# Reading a minibinder interface with a Streptomyces anti-sigma factor antagonist

The starting design is a helical minibinder of 69 residues that rests its second and third helices against an anti-sigma factor antagonist from Streptomyces.

Target: MKVRPLHLTPRWADGGLLIVEAEGVFDAASAPALCEPLVRLLRVGHRHFVVDVQQVTGIDRAGVQLLAATRRTIRAAGGVLTVVVGPDTRSAFHAADVDRSAFLYPDLGEASRACKKVSDAGG

Starting binder: SEVERFARLLRRDYPEISEEMAAVIVEAFRGALPGDKRGLRIAANELFEYYGDRSPELRRLVREALRRN

Predicted structure:
Amino acid sequence: MKVRPLHLTPRWADGGLLIVEAEGVFDAASAPALCEPLVRLLRVGHRHFVVDVQQVTGIDRAGVQLLAATRRTIRAAGGVLTVVVGPDTRSAFHAADVDRSAFLYPDLGEASRACKKVSDAGG
Amino acid sequence: SEVERFARLLRRDYPEISEEMAAVIVEAFRGALPGDKRGLRIAANELFEYYGDRSPELRRLVREALRRN
């Protein structure tokens, strides 16, 4: 029996954003399922990503570190990744020494607006 | 629905694409129907360039969705 502990709900939003809402367990085993599509889309020119981890219930250091590494890859290619966190998930970022307020936002609206503003500046 | 048909054709003609990437492509198609075409342009490029343009039916659905105003 194969059970996926991480459930992902992608959607494309105004301004060319990909928003991915995650729920369940976000760890070393499950995090590639979120991060791999982002890197693939980055390769074909997509630059604006929002990841919402407010509904994630199990998040560990390895998951946070993979997401942070993916953000660095996106930034190096000229893109933007913003992350929506709740109190519990923000604590996991802090514990993994990845608490950079510049990409962590308390709600989807702020994360989305920040991602879109960088896009406009590039034009 | 048109989105369900797209999803079935995608899984039929591109069975090697991960569930996660397929969901991204399907949602790009869904978003293009009311007019937000940016996601579909990007997702279709990934689909046809990296996985091959081997589904005339999917190509037609993408083309029509991108043409629609």

On binder helix 2, Ala23, Val24, Glu27 and Ala28 cover the target strand carrying Pro10 and Trp12, while Met21 meets Pro37 and Arg40 on a target helix. From helix 3, Ile42 touches target Trp12 and His46, and Glu46 forms a salt bridge with target Arg40.

All structures and effects here come from computer prediction, not measurement. Each variant mutates the binder and is compared with the reference, the best design so far.

## 1. Val24Ile, Glu27Asp and Arg63Glu

What happens when Val24Ile and Glu27Asp in helix 2 accompany Arg63Glu in helix 4?

Predicted affinity increases, and this variant becomes the reference. Ile24 keeps valine's contacts with target Pro10, Trp12 and Leu18 and also reaches Leu41. Asp27 gains contact with target Arg11 and Trp12, hydrogen bonding to the latter's backbone. Position 63 stays off the interface, and binder Glu46 loses contact with target Val44. Fuller packing and the new hydrogen bond may both help, but their effects cannot be separated.

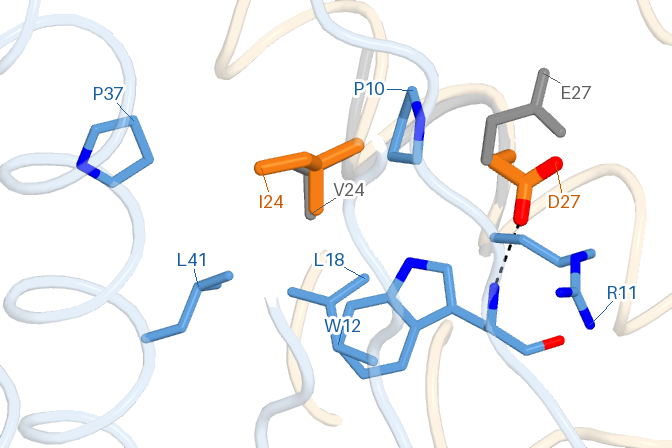
Val24Ile and Glu27Asp near target Pro10, Trp12 and Leu41, with old side chains gray, new ones orange and target residues blue. Throughout, dashed lines are the polar contacts of just the one model drawn; a bond that most other predictions lack is treated as absent in the text.

## 2. Arg38Gly

How does Arg38Gly in helix 3 fare?

The modelled interaction gets much weaker. Arginine lies against target Gly15, whereas glycine holds no lasting contact. Binder Glu46 regains target Val44, but that apparently cannot offset the lost packing or glycine's tendency to loosen helices.

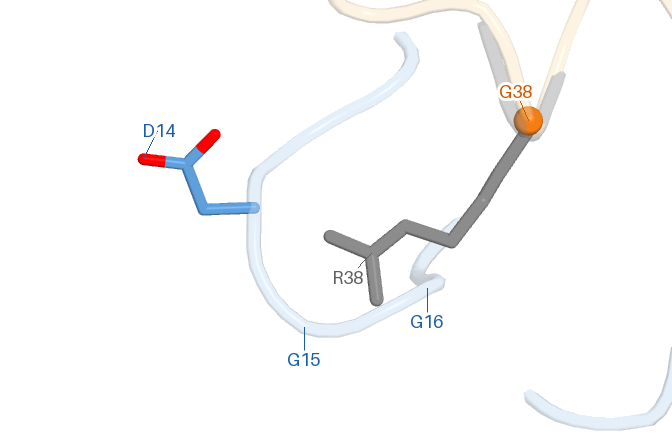
Arg38Gly beside target Asp14, Gly15 and Gly16.

## 3. Pro34Arg

What does Pro34Arg in helix 2 do?

It is predicted to boost binding and is carried forward. Neither residue steadily touches the target, so the contacts do not explain the gain.

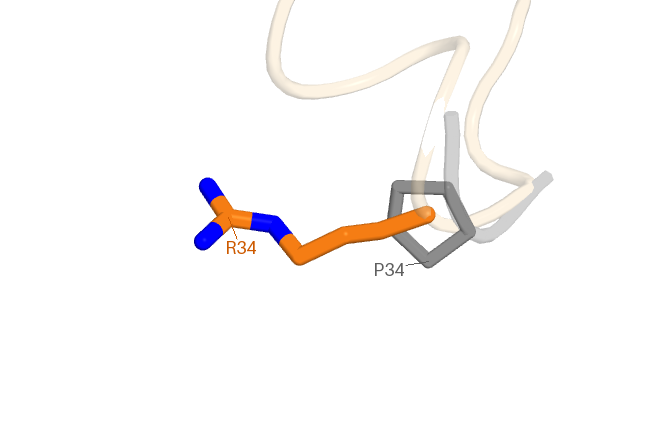
Pro34Arg, with no target residue near enough to draw.

## 4. Glu19Met

What follows from Glu19Met in helix 2?

Predicted affinity decreases sharply, and the binder can no longer be placed reliably on the target. Glu19 has no persistent target contact to lose, which leaves the cause unclear.

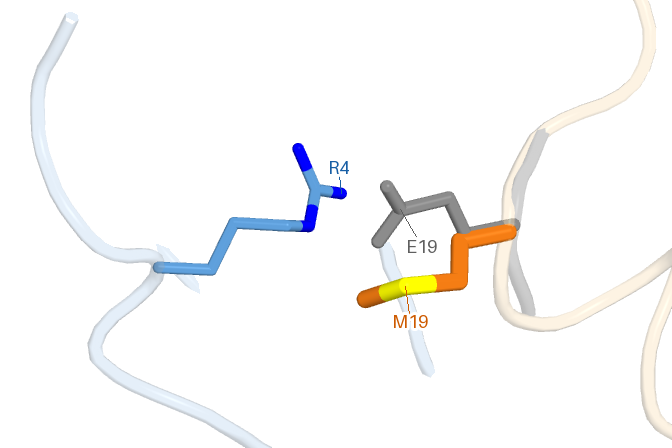
Glu19Met near target Arg4, overlaid on the reference pose.

## 5. Met21Ser

How does the design respond to Met21Ser in helix 2?

The mutation is predicted to diminish binding greatly. Methionine nestles against target Pro37, Arg40 and Leu41, while the serine variant has no dependable placement. A short polar side chain probably cannot cover this largely nonpolar patch.

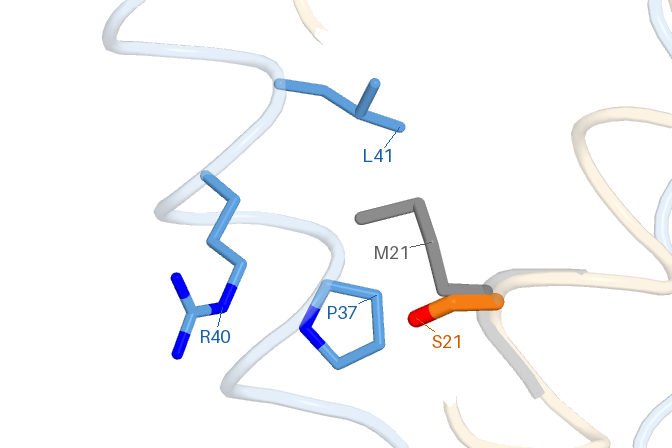
Met21Ser on the reference pose, beside target Pro37, Arg40 and Leu41.

## 6. Ala28Leu

What is the effect of Ala28Leu in helix 2?

A much weaker modelled interaction results, with an uncertain binding arrangement. Alanine already touches target Trp12, so there may be no room for leucine's three extra carbons.

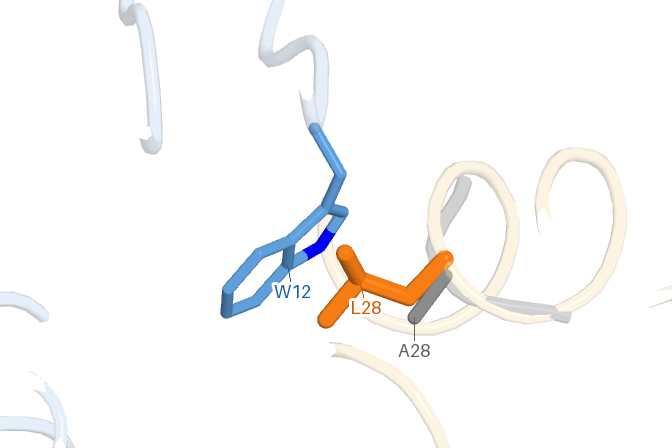
Ala28Leu against target Trp12, superimposed on the reference pose.

## 7. Asp27Phe

Where does Asp27Phe in helix 2 leave the design?

Predicted affinity decreases steeply, and no convincing complex emerges. Aspartate hydrogen bonds to the backbone of target Trp12. Phenylalanine's bulky, uncharged ring seems poorly suited to that polar strand edge.

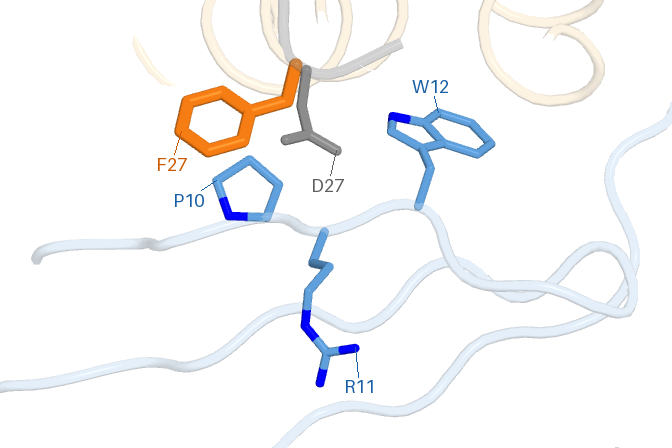
Asp27Phe with target Pro10, Arg11 and Trp12.

## 8. Ala23Glu

How does Ala23Glu in helix 2 compare with the reference?

The modelled interaction gets far weaker. Both residues touch target Pro10, so the contacts offer no clear explanation. One possibility is that a larger, charged group is costly beside the nonpolar proline ring.

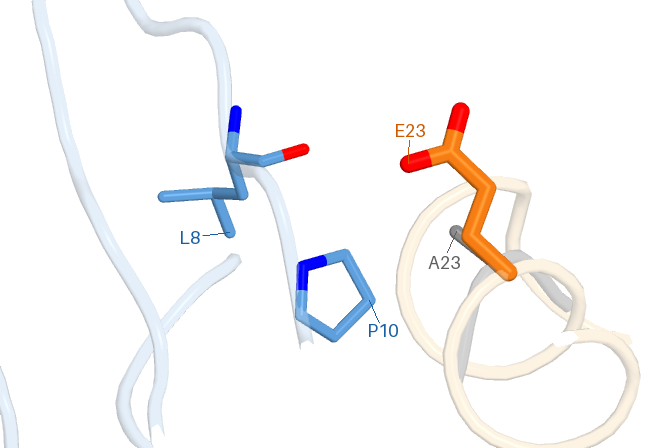
Ala23Glu near target Leu8 and Pro10.

## 9. Gly39Tyr

What comes of Gly39Tyr in helix 3?

It is predicted to diminish binding severely, leaving the binder's placement in doubt. Glycine only grazes target Trp12, but its lack of a side chain may permit a close approach that tyrosine obstructs.

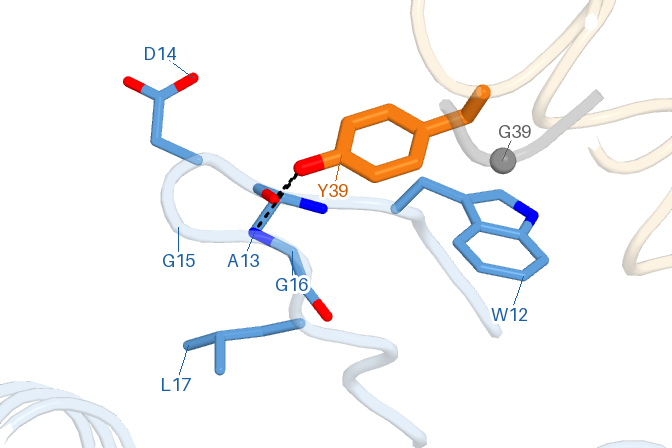
Gly39Tyr beside the target stretch from Trp12 to Leu17.

## 10. Asp27Glu, Gly39Ala and Ile42Leu

What do Asp27Glu in helix 2 and Gly39Ala and Ile42Leu in helix 3 do together?

Predicted affinity decreases greatly. Glu27 touches target Pro10 but lacks aspartate's hydrogen bond to Trp12. Ala39 now rests on that tryptophan, while Leu42 loses it and keeps target Gly45 and His46. These chemically modest mutations all alter contacts with one target residue, and none can be blamed alone.

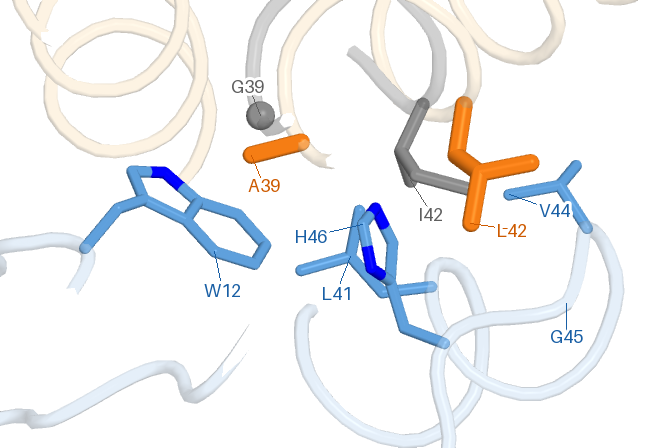
Ile42Leu and Gly39Ala among target Trp12, Gly45 and His46.

## 11. Asp36Lys, Gly39Ile and Ile42Gln

How does the loop mutation Asp36Lys combine with Gly39Ile and Ile42Gln?

The modelled interaction becomes much weaker, with no trustworthy arrangement of the partners. Replacing Asp36 removes a like-charge pairing with target Asp14. Any benefit may be outweighed by bulk at position 39, or by polar glutamine where Ile42 meets target Trp12, Gly45 and His46.

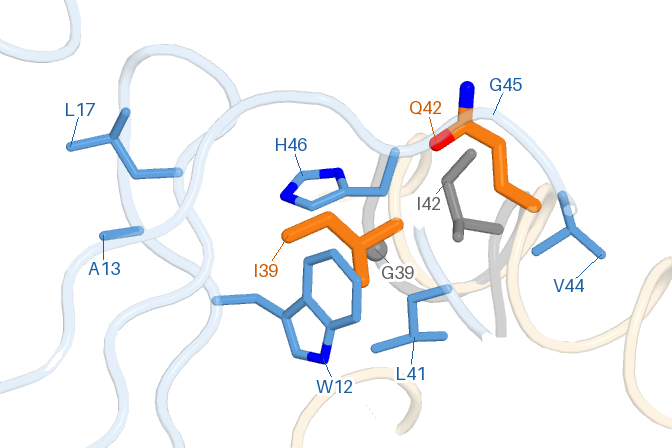
Ile42Gln and Gly39Ile laid onto the reference pose near target Trp12, Gly45 and His46.

## 12. Met21Ser, Arg38Glu and Tyr50Phe

What results when Met21Ser joins Arg38Glu and Tyr50Phe, both in helix 3?

The set is predicted to diminish binding drastically, and the pose is unresolved. Met21Ser is already very costly alone, so the other two are hard to judge. Glu38 reverses the charge of a residue that touches target Gly15, and Phe50 lacks the hydroxyl available for hydrogen bonding to target Arg40.

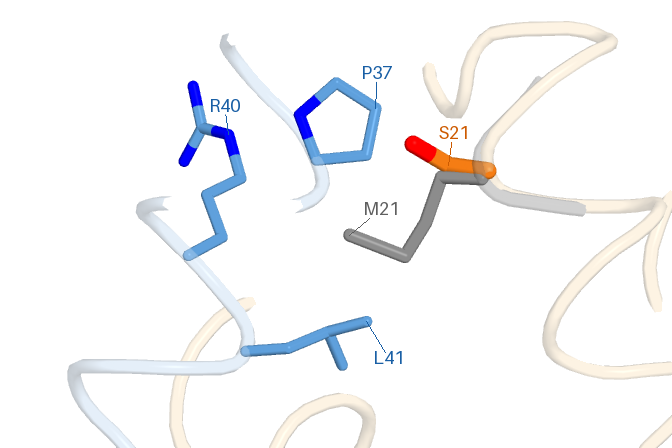
Met21Ser from this variant, overlaid on the reference pose by target Pro37, Arg40 and Leu41.

## 13. Ala28Phe

How does Ala28Phe in helix 2 turn out?

There is a large decrease in predicted affinity, and the binder finds no reliable position. An aromatic ring could in principle stack on target Trp12, alanine's partner, but this result and the leucine variant both suggest a tight space.

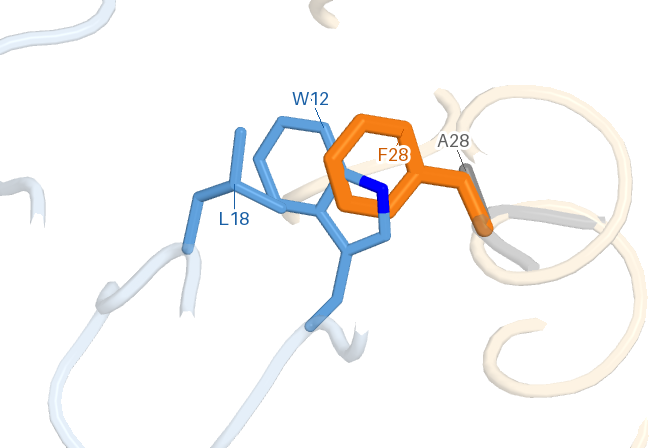
Ala28Phe on the reference pose, with target Trp12 and Leu18.

## 14. Glu20Ala, Asp27Leu and Glu46Arg

What happens with Glu20Ala and Asp27Leu in helix 2 plus Glu46Arg in helix 3?

The modelled interaction gets far weaker and its geometry becomes uncertain. In the reference, Glu20 touches target Leu8 and Ala33, and Glu46 touches target Val44. Leucine's side chain cannot reproduce Asp27's hydrogen bond, and Arg46 may repel target Arg40, though this variant isolates neither effect.

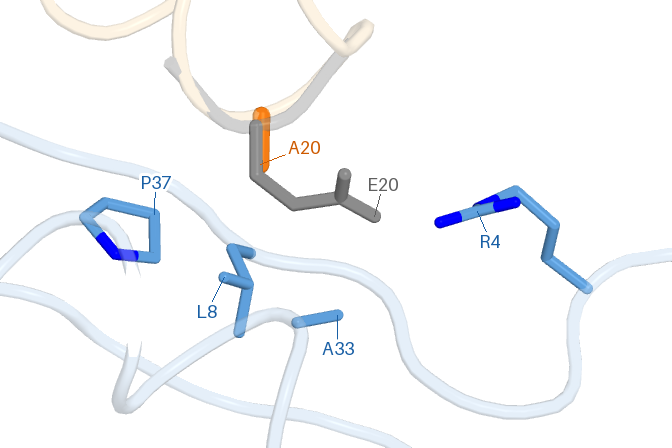
Glu20Ala superimposed on the reference pose near target Arg4, Leu8, Ala33 and Pro37.

## 15. Asp27Asn

What does exchanging acid for amide, Asp27Asn, do?

Predicted affinity decreases sharply. Asparagine retains the hydrogen bond to the backbone of target Trp12 and adds one to that of Pro10, so lost hydrogen bonding is not the explanation. Aspartate's negative charge may matter, perhaps because target Arg11 is nearby.

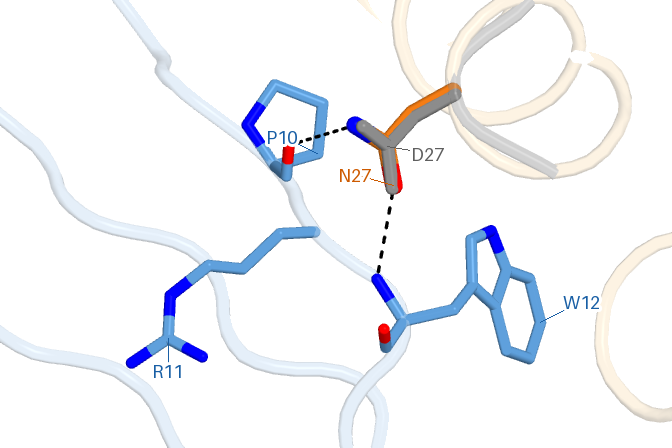
Asp27Asn alongside target Pro10, Arg11 and Trp12.

## 16. Glu20Ala

How does Glu20Ala fare alone?

The modelled interaction gets stronger, making this the new reference. Glutamate presses against target Leu8 and Ala33, whereas alanine just brushes these and target Pro10 and Pro37. Removing a charge from nonpolar surroundings plausibly helps. The loss in variant 14 therefore probably involves its other mutations.

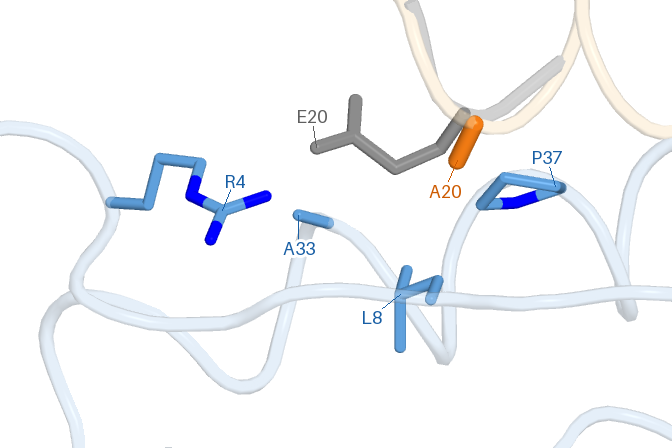
Glu20Ala with target Arg4, Leu8, Ala33 and Pro37.

## 17. Tyr50Leu

What effect does Tyr50Leu in helix 3 have?

It is predicted to diminish binding, so tyrosine stays. Tyr50 lies against target Arg40 and hydrogen bonds to it, while leucine only skims target Arg40 and Val44. The shorter reach and missing hydroxyl could both contribute.

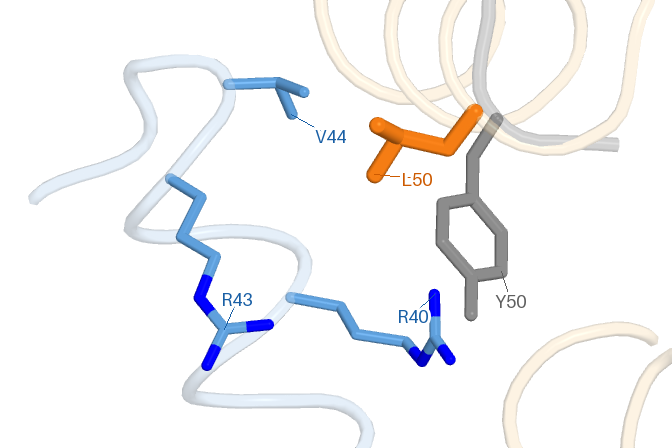
Tyr50Leu near target Arg40, Arg43 and Val44.

## What this target wants from a binder

The best design overall is variant 16, carrying Glu20Ala, Val24Ile, Glu27Asp, Pro34Arg and Arg63Glu. Its interface is modelled with confidence, and its predicted binding is far stronger than the starting design's.

Final binder: SEVERFARLLRRDYPEISEAMAAIIVDAFRGALRGDKRGLRIAANELFEYYGDRSPELRRLVEEALRRN

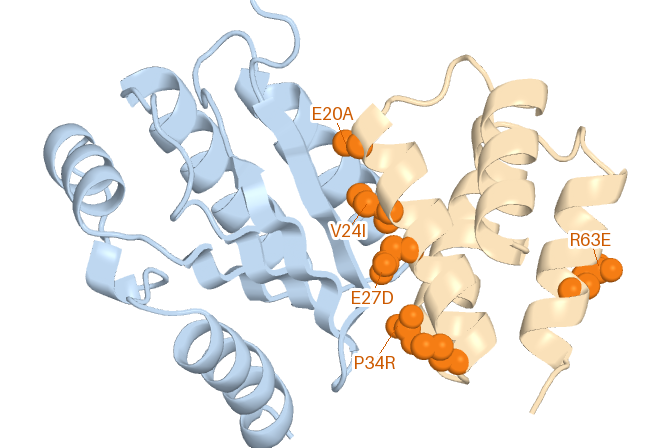
The final complex, with the target pale blue, the binder pale orange and side chains that differ from the start as orange spheres.

The predictions favor a nonpolar center, with binder Met21 and Ile24 covering target Pro10, Trp12, Leu18, Pro37 and Leu41, and binder Ile42 flanking the tryptophan. Around it they favor small binder residues: alanine at 20, 23 and 28, and glycine at 39. The preferred polar contacts are specific, with binder Asp27 at the backbone of target Trp12 and binder Tyr50 at target Arg40, which also forms a salt bridge with binder Glu46.

They also favor keeping binder Glu19, Arg34 and Arg38, although none has a steady contact in the final complex. They argue against bulk at 28 or 39, glutamate at 20 or 23, a short polar residue at 21, and replacing Asp27, even with asparagine.